A binder at this site on a transglycosylase from Enterococcus faced a mixed chemical problem. Aromatic and aliphatic side chains lay among charged and polar ones, across strands, helices and loops, so nonpolar surface had to be covered without stranding polar groups away from water. All structures and binding outcomes described here were computed, and none was measured experimentally.

Target sequence: MSEQLFVCNKCGTYTPLVQKSDRLPDSVEHHYAECQSCGYRSTFFYTNPKIKALLNKQKNTPFLTKKKERLTKEIKKHMDKLRNKIESEEGNHAEIKSS

Starting minibinder, 94 residues: SSPFVTSMEAALALLKNPEVKGGIKIAKKVVEEAEKSGEELTMAEYLKKVAEKLKKEGSEEALKTAETLEKLADDPLLPASEPLFSEFLKALES

In the starting model, binder Leu41 formed a backbone hydrogen bond with target Phe63, against which binder Met43 and Tyr46 rested. Binder residues 75 to 85 met the target's strands and helices. The variants formed a ranked series in which each was compared with the parent, the best design up to that round.

## Round 1: V5K and T42D

Binder loop residue Val5 had grazed target Leu17 and Phe44, while Thr42, in another loop, had rested on target Asn60. Per the model, V5K with T42D probably impaired recognition of the target. No reliable pose emerged, so contacts could not explain the loss or assign it to either new charge.

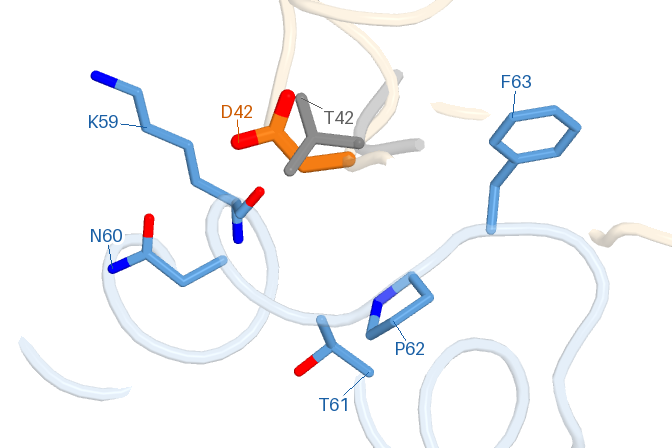
T42D near target Asn60 and Phe63, with the old side chain gray, the new one orange and target residues blue. Here and below, any dashes link polar atoms that lie close in one sampled model; the discussion ignores those that don't recur across predictions.

## Round 2: V5M

V5M alone lengthened the binder side chain that had skimmed target Leu17 and Phe44. Predicted binding resembled that of the parent, which was kept. Met5 found no persistent partner, suggesting that the position contributed little in this background.

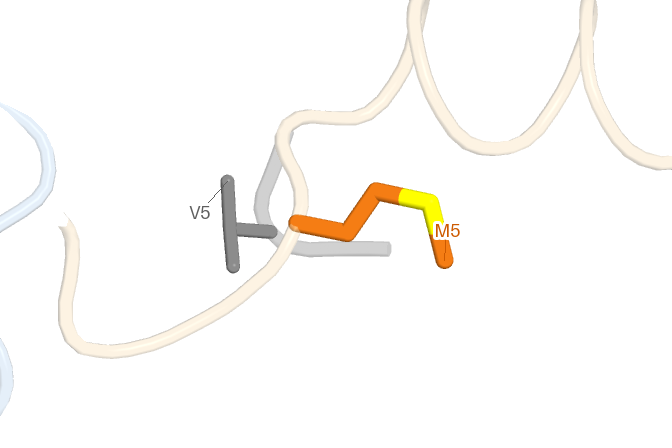
V5M, with the old binder laid onto the new pose and no target residue close enough to draw.

## Round 3: S7P

Ser7, in the binder's first helix, had lightly touched target Gln19. With S7P, predicted affinity improved greatly, and the variant became the parent. Pro7 was just as marginal a contact, but binder Pro3 gained target Val7 and Cys8, and binder Phe4 also reached Cys8. Binder Pro79 lost target Leu55. Proline restricts backbone rotation and may have helped by positioning the preceding loop against the target's strands.

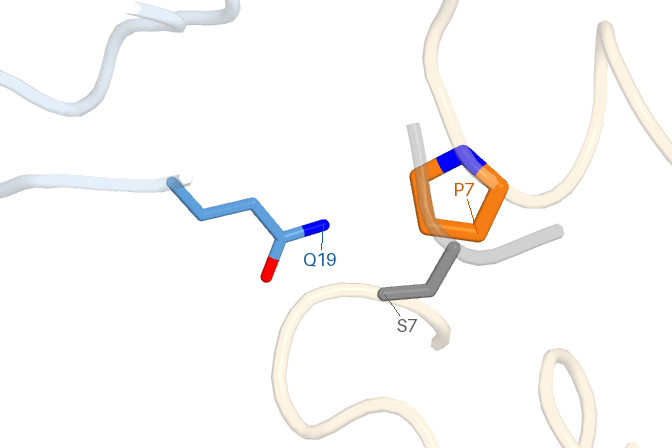
S7P beside target Gln19.

## Round 4: P79N

Pro79, in the binder's fifth helix, had lain against target Lys59 and hydrogen-bonded through its backbone to target Gln58. Under P79N, interaction was predicted to be strongly disfavoured. The variant could not be placed with confidence. The proline ring may have held a local shape that the more flexible asparagine did not maintain.

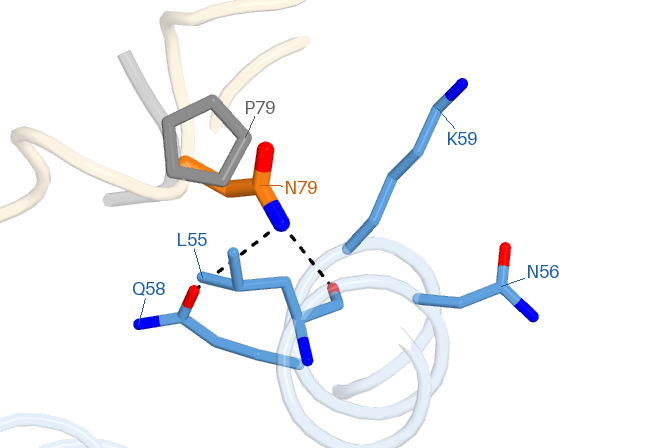
P79N near target Leu55, Gln58 and Lys59.

## Round 5: P3T and V5M

In the binder's N-terminal loop, Pro3 had contacted target Val7, Cys8 and Asn9, and Val5 had brushed target Leu17 and Phe44. According to the model, P3T with V5M probably enhanced recognition, and both were carried forward.

Thr3 kept the proline's partners and added hydrogen bonds to the backbone of target Val7 and Asn9. Met5 settled against target Phe6, while a salt bridge from binder Glu87 to target Lys76 disappeared. Unlike proline, threonine can donate hydrogen bonds, which plausibly suited this exposed backbone. V5M had been neutral alone, but in a different parent, so the credit could not be divided.

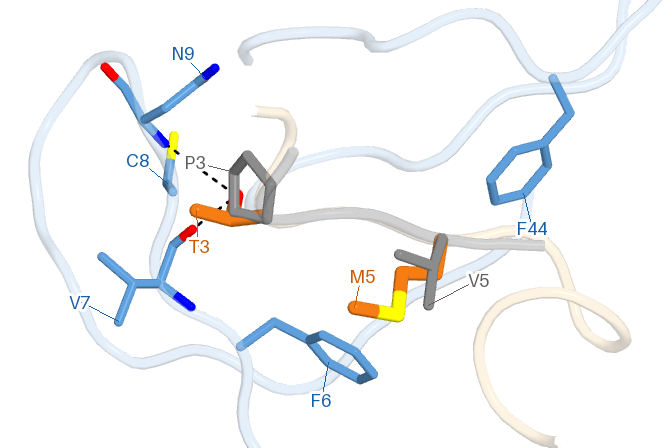
P3T and V5M with target Phe6, Val7, Cys8 and Asn9.

## Round 6: E82R

E82R reversed the charge of a binder loop residue that had formed a salt bridge with target Lys68. Computed binding trailed far behind that of the parent. No dependable pose was obtained, but replacing an attractive pair with two positive charges was a likely cause.

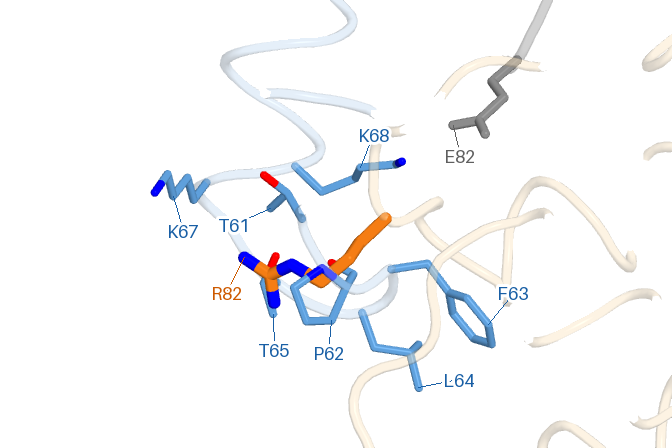
E82R laid onto the earlier design's pose, near target Phe63, Lys67 and Lys68.

## Round 7: L84Y

Binder loop residue Leu84 had nestled against Glu69, Thr72 and Lys73 on a target helix. With L84Y, predicted affinity diminished. Tyr84 instead met target Phe45, Lys76 and Met79 and hydrogen-bonded to target Asp80. Nearby binder residues gained contacts, but binder Phe85 lost target Leu64. The larger ring apparently did not fit the leucine's site, and its new partners did not compensate.

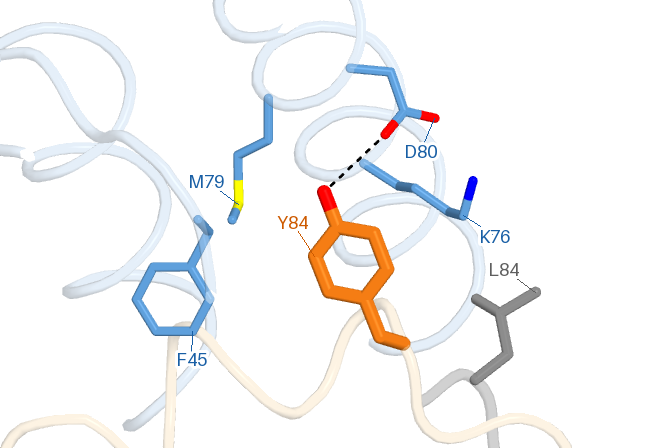
L84Y with target Phe45, Lys76, Met79 and Asp80, the old binder laid onto the new pose.

## Round 8: P79S

P79S put a small polar residue in place of the binder proline that had engaged target Gln58 and Lys59. Interaction was expected to be disfavoured. Ser79 still touched Lys59 but lacked the backbone hydrogen bond to Gln58, and binder Leu77 lost target Phe44. As with asparagine, removing the ring may have loosened this segment.

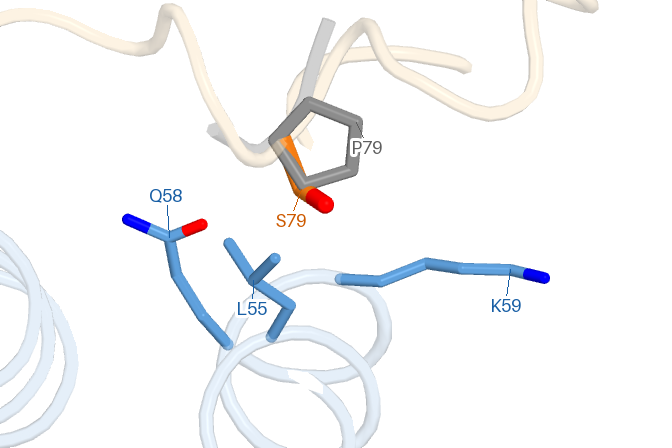
P79S near target Leu55, Gln58 and Lys59.

## Round 9: L77E and L84Q

Leu77, in the binder's fifth helix, had sat among target Gln19, His31, Phe44 and Phe45, and binder Leu84 against target Glu69, Thr72 and Lys73. Per the model, L77E with L84Q probably impaired recognition.

Glu77 hydrogen-bonded to His31 and kept Phe45 but lost the other two partners, whereas Gln84 retained those of its leucine. Binder Ser86 gained a hydrogen bond to target Glu69, and binder Thr3 lost packing with target Val7 and Asn9. Desolvating a carboxylate beside aromatic rings may have been costly, although neither mutation was tested alone.

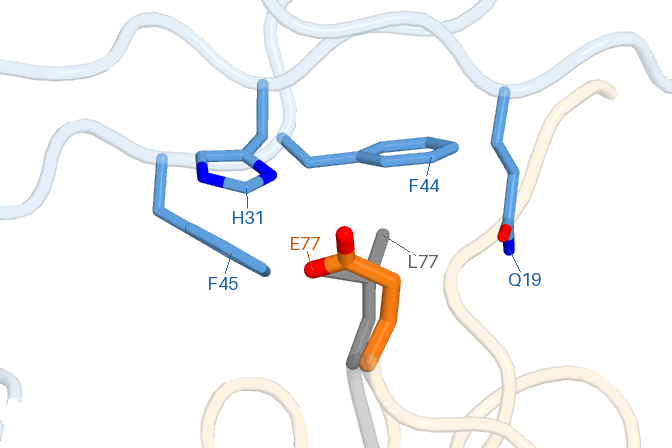
L77E among target Gln19, His31, Phe44 and Phe45.

## Round 10: E40H and S81F

Binder loop residue Glu40 had leaned on target Pro62, and Ser81, in the fifth helix, had just reached target Phe45. Modelled binding with E40H and S81F fell far short of the parent's. His40 kept Pro62, and Phe81 met target Phe44 and Phe45, but the binder shifted. Its Leu77 lost target Gln19 and Phe44, and its Thr3 lost packing with target Val7. The new phenyl ring may have crowded Leu77, though a contribution from His40 could not be excluded.

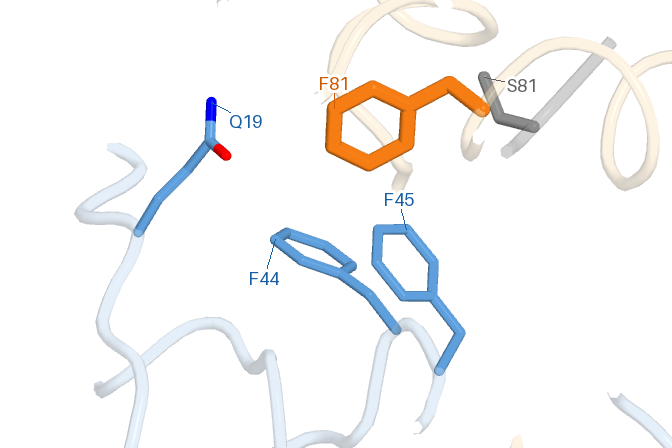
S81F beside target Gln19, Phe44 and Phe45.

## Round 11: T3D and P79S

Binder Thr3 had hydrogen-bonded to the backbone of target Val7 and Asn9, and binder Pro79 had engaged target Gln58 and Lys59. With T3D and P79S, predicted affinity diminished sharply. Asp3 had a backbone hydrogen bond with Asn9 and touched target Tyr40, but left target Val7 and Cys8. Ser79 retained only Lys59. Because P79S alone had cost less in the same parent, aspartate probably added to the loss, perhaps by fitting the strand less well than threonine.

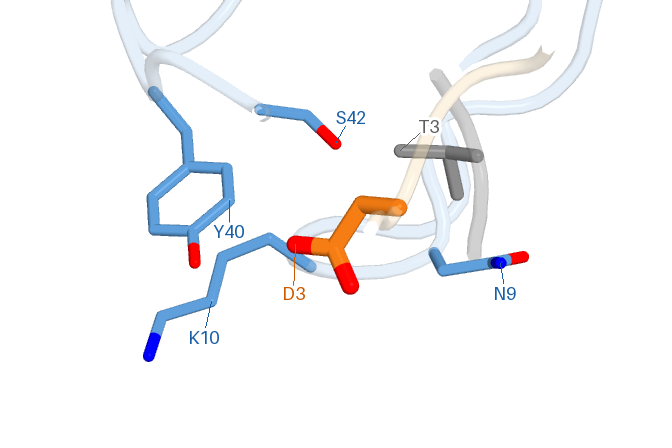
T3D near target Asn9 and Tyr40, with the old binder laid onto the new pose.

## Round 12: D75E and P83V

In the binder's loops, Asp75 had hydrogen-bonded to target Gln19, and Pro83 had grazed target Thr72. Under D75E with P83V, interaction was predicted to be disfavoured. Glu75 made only glancing contact with Gln19, and Val83 remained peripheral to Thr72. Glutamate's extra methylene may have spoiled the hydrogen bond geometry, but the two effects were not separated.

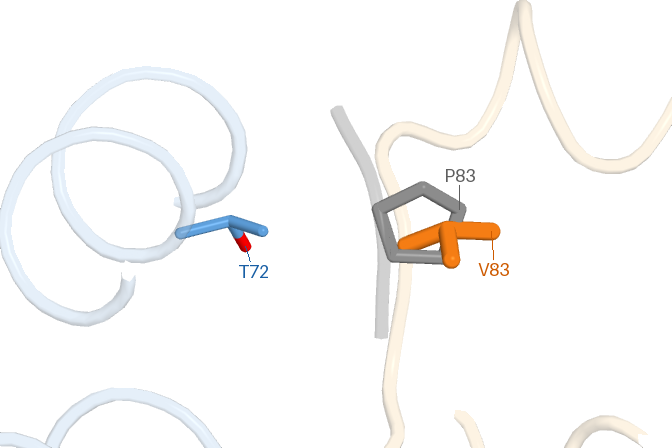
P83V beside target Thr72.

## Round 13: P83S and F85S

Binder Pro83 had skimmed target Thr72, while Phe85, in the sixth helix, had covered target Phe63 and Leu64. The model indicated that P83S with F85S probably enhanced recognition, and this variant became the parent.

Ser83 lightly touched target Thr72 and Lys76. Ser85 kept both partners of the phenylalanine and added a hydrogen bond to the Leu64 backbone. Binder Ser86 gained a hydrogen bond to target Glu69, and binder Leu89 reached target Leu64. Less bulk and a freer preceding loop may together have let the helix seat more closely.

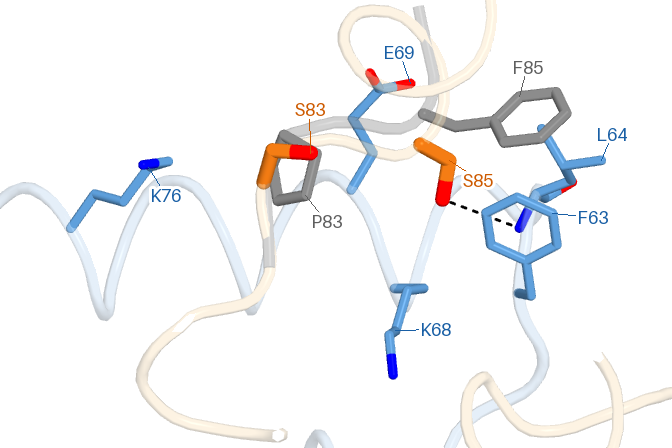
F85S and P83S with target Phe63, Leu64, Glu69 and Lys76.

## Round 14: T42S and F88W

Binder Thr42 had rested on target Asn60, and Phe88, in the sixth helix, on target Phe63. Computed binding with T42S and F88W lagged far behind the parent's. Ser42 only brushed target Lys59, Thr61 and Phe63, and Trp88 had no stable partner. Binder Ala80 and Ser83 gained contacts, but binder Leu84 lost target Glu69, Thr72 and Lys73. The missing methyl group, the larger ring or both may have upset the fit around the target loop.

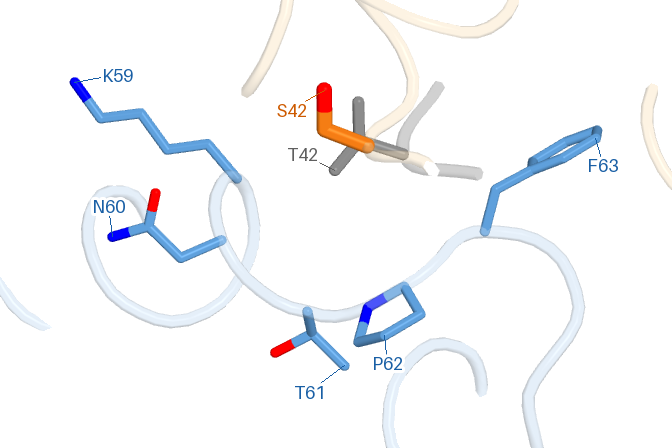
T42S along the target segment from Lys59 to Phe63.

## Round 15: F4E

Binder loop residue Phe4 had covered target Phe6, Cys8, Leu17, Ala33 and Cys35. With F4E, predicted affinity diminished. Glu4 contacted only target Ala33 and Ser42. A carboxylate was probably a poor substitute for an aromatic ring on this largely nonpolar patch.

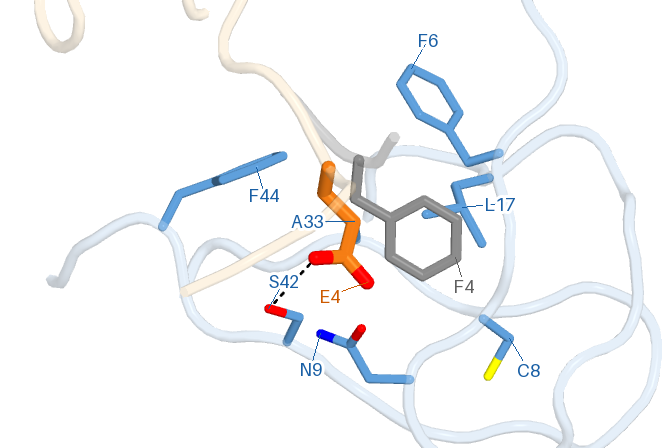
F4E among target Phe6, Cys8, Leu17, Ala33 and Ser42.

## Round 16: E40Y and E82Y

Binder Glu40 had touched target Pro62, and binder Glu82 had paired with target Lys68. Under E40Y with E82Y, interaction was expected to be strongly disfavoured. The model gave no trustworthy arrangement of the complex. Loss of the salt bridge would be consistent with E82R, although E40Y may also have contributed.

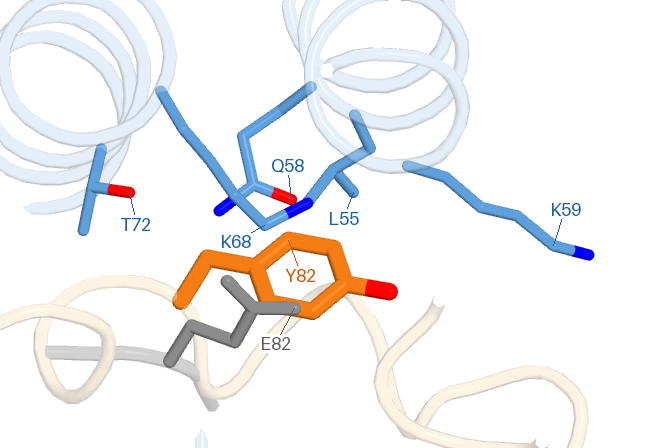
E82Y near target Gln58, Lys68 and Thr72.

## The best design and the preferences of the site

The round 13 variant, carrying P3T, V5M, S7P, P83S and F85S, ranked best. It stood far above the start in predicted binding, and its interface was modelled with confidence.

Final sequence: SSTFMTPMEAALALLKNPEVKGGIKIAKKVVEEAEKSGEELTMAEYLKKVAEKLKKEGSEEALKTAETLEKLADDPLLPASESLSSEFLKALES

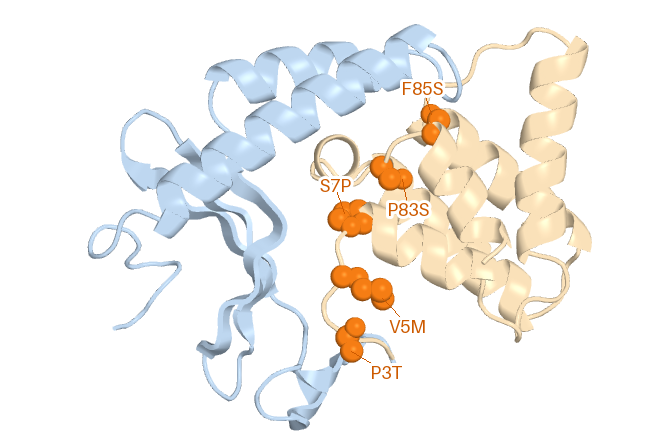
The final complex, with the target pale blue, the binder pale orange and side chains that differ from the start as orange spheres.

At the target's strands, the predictions favoured nonpolar side chains at binder positions 4 and 77: phenylalanine over target Phe6 and Leu17, and leucine beside target Phe44 and Phe45. They also favoured binder Pro7 and, as a pair, Thr3 and Met5. Along the target's helices, they preferred the binder's rigid Pro79 at target Gln58, its acidic Glu82 opposite target Lys68 and its aliphatic Leu84 against target Thr72. Target Phe63 and Leu64 were enclosed by binder Val31, Met43, Tyr46, Phe88 and Leu89, with hydrogen bonds to their backbone from binder Leu41 and Ser85. Small polar residues were favoured jointly at binder positions 83 and 85.

The predictions argued against placing charge on the nonpolar patches, replacing binder Pro79 or Glu82, and enlarging binder Leu84. Less certainly, because the mutations came in pairs, they disfavoured changing binder Thr42 or Asp75 and adding bulk at positions 81 and 88.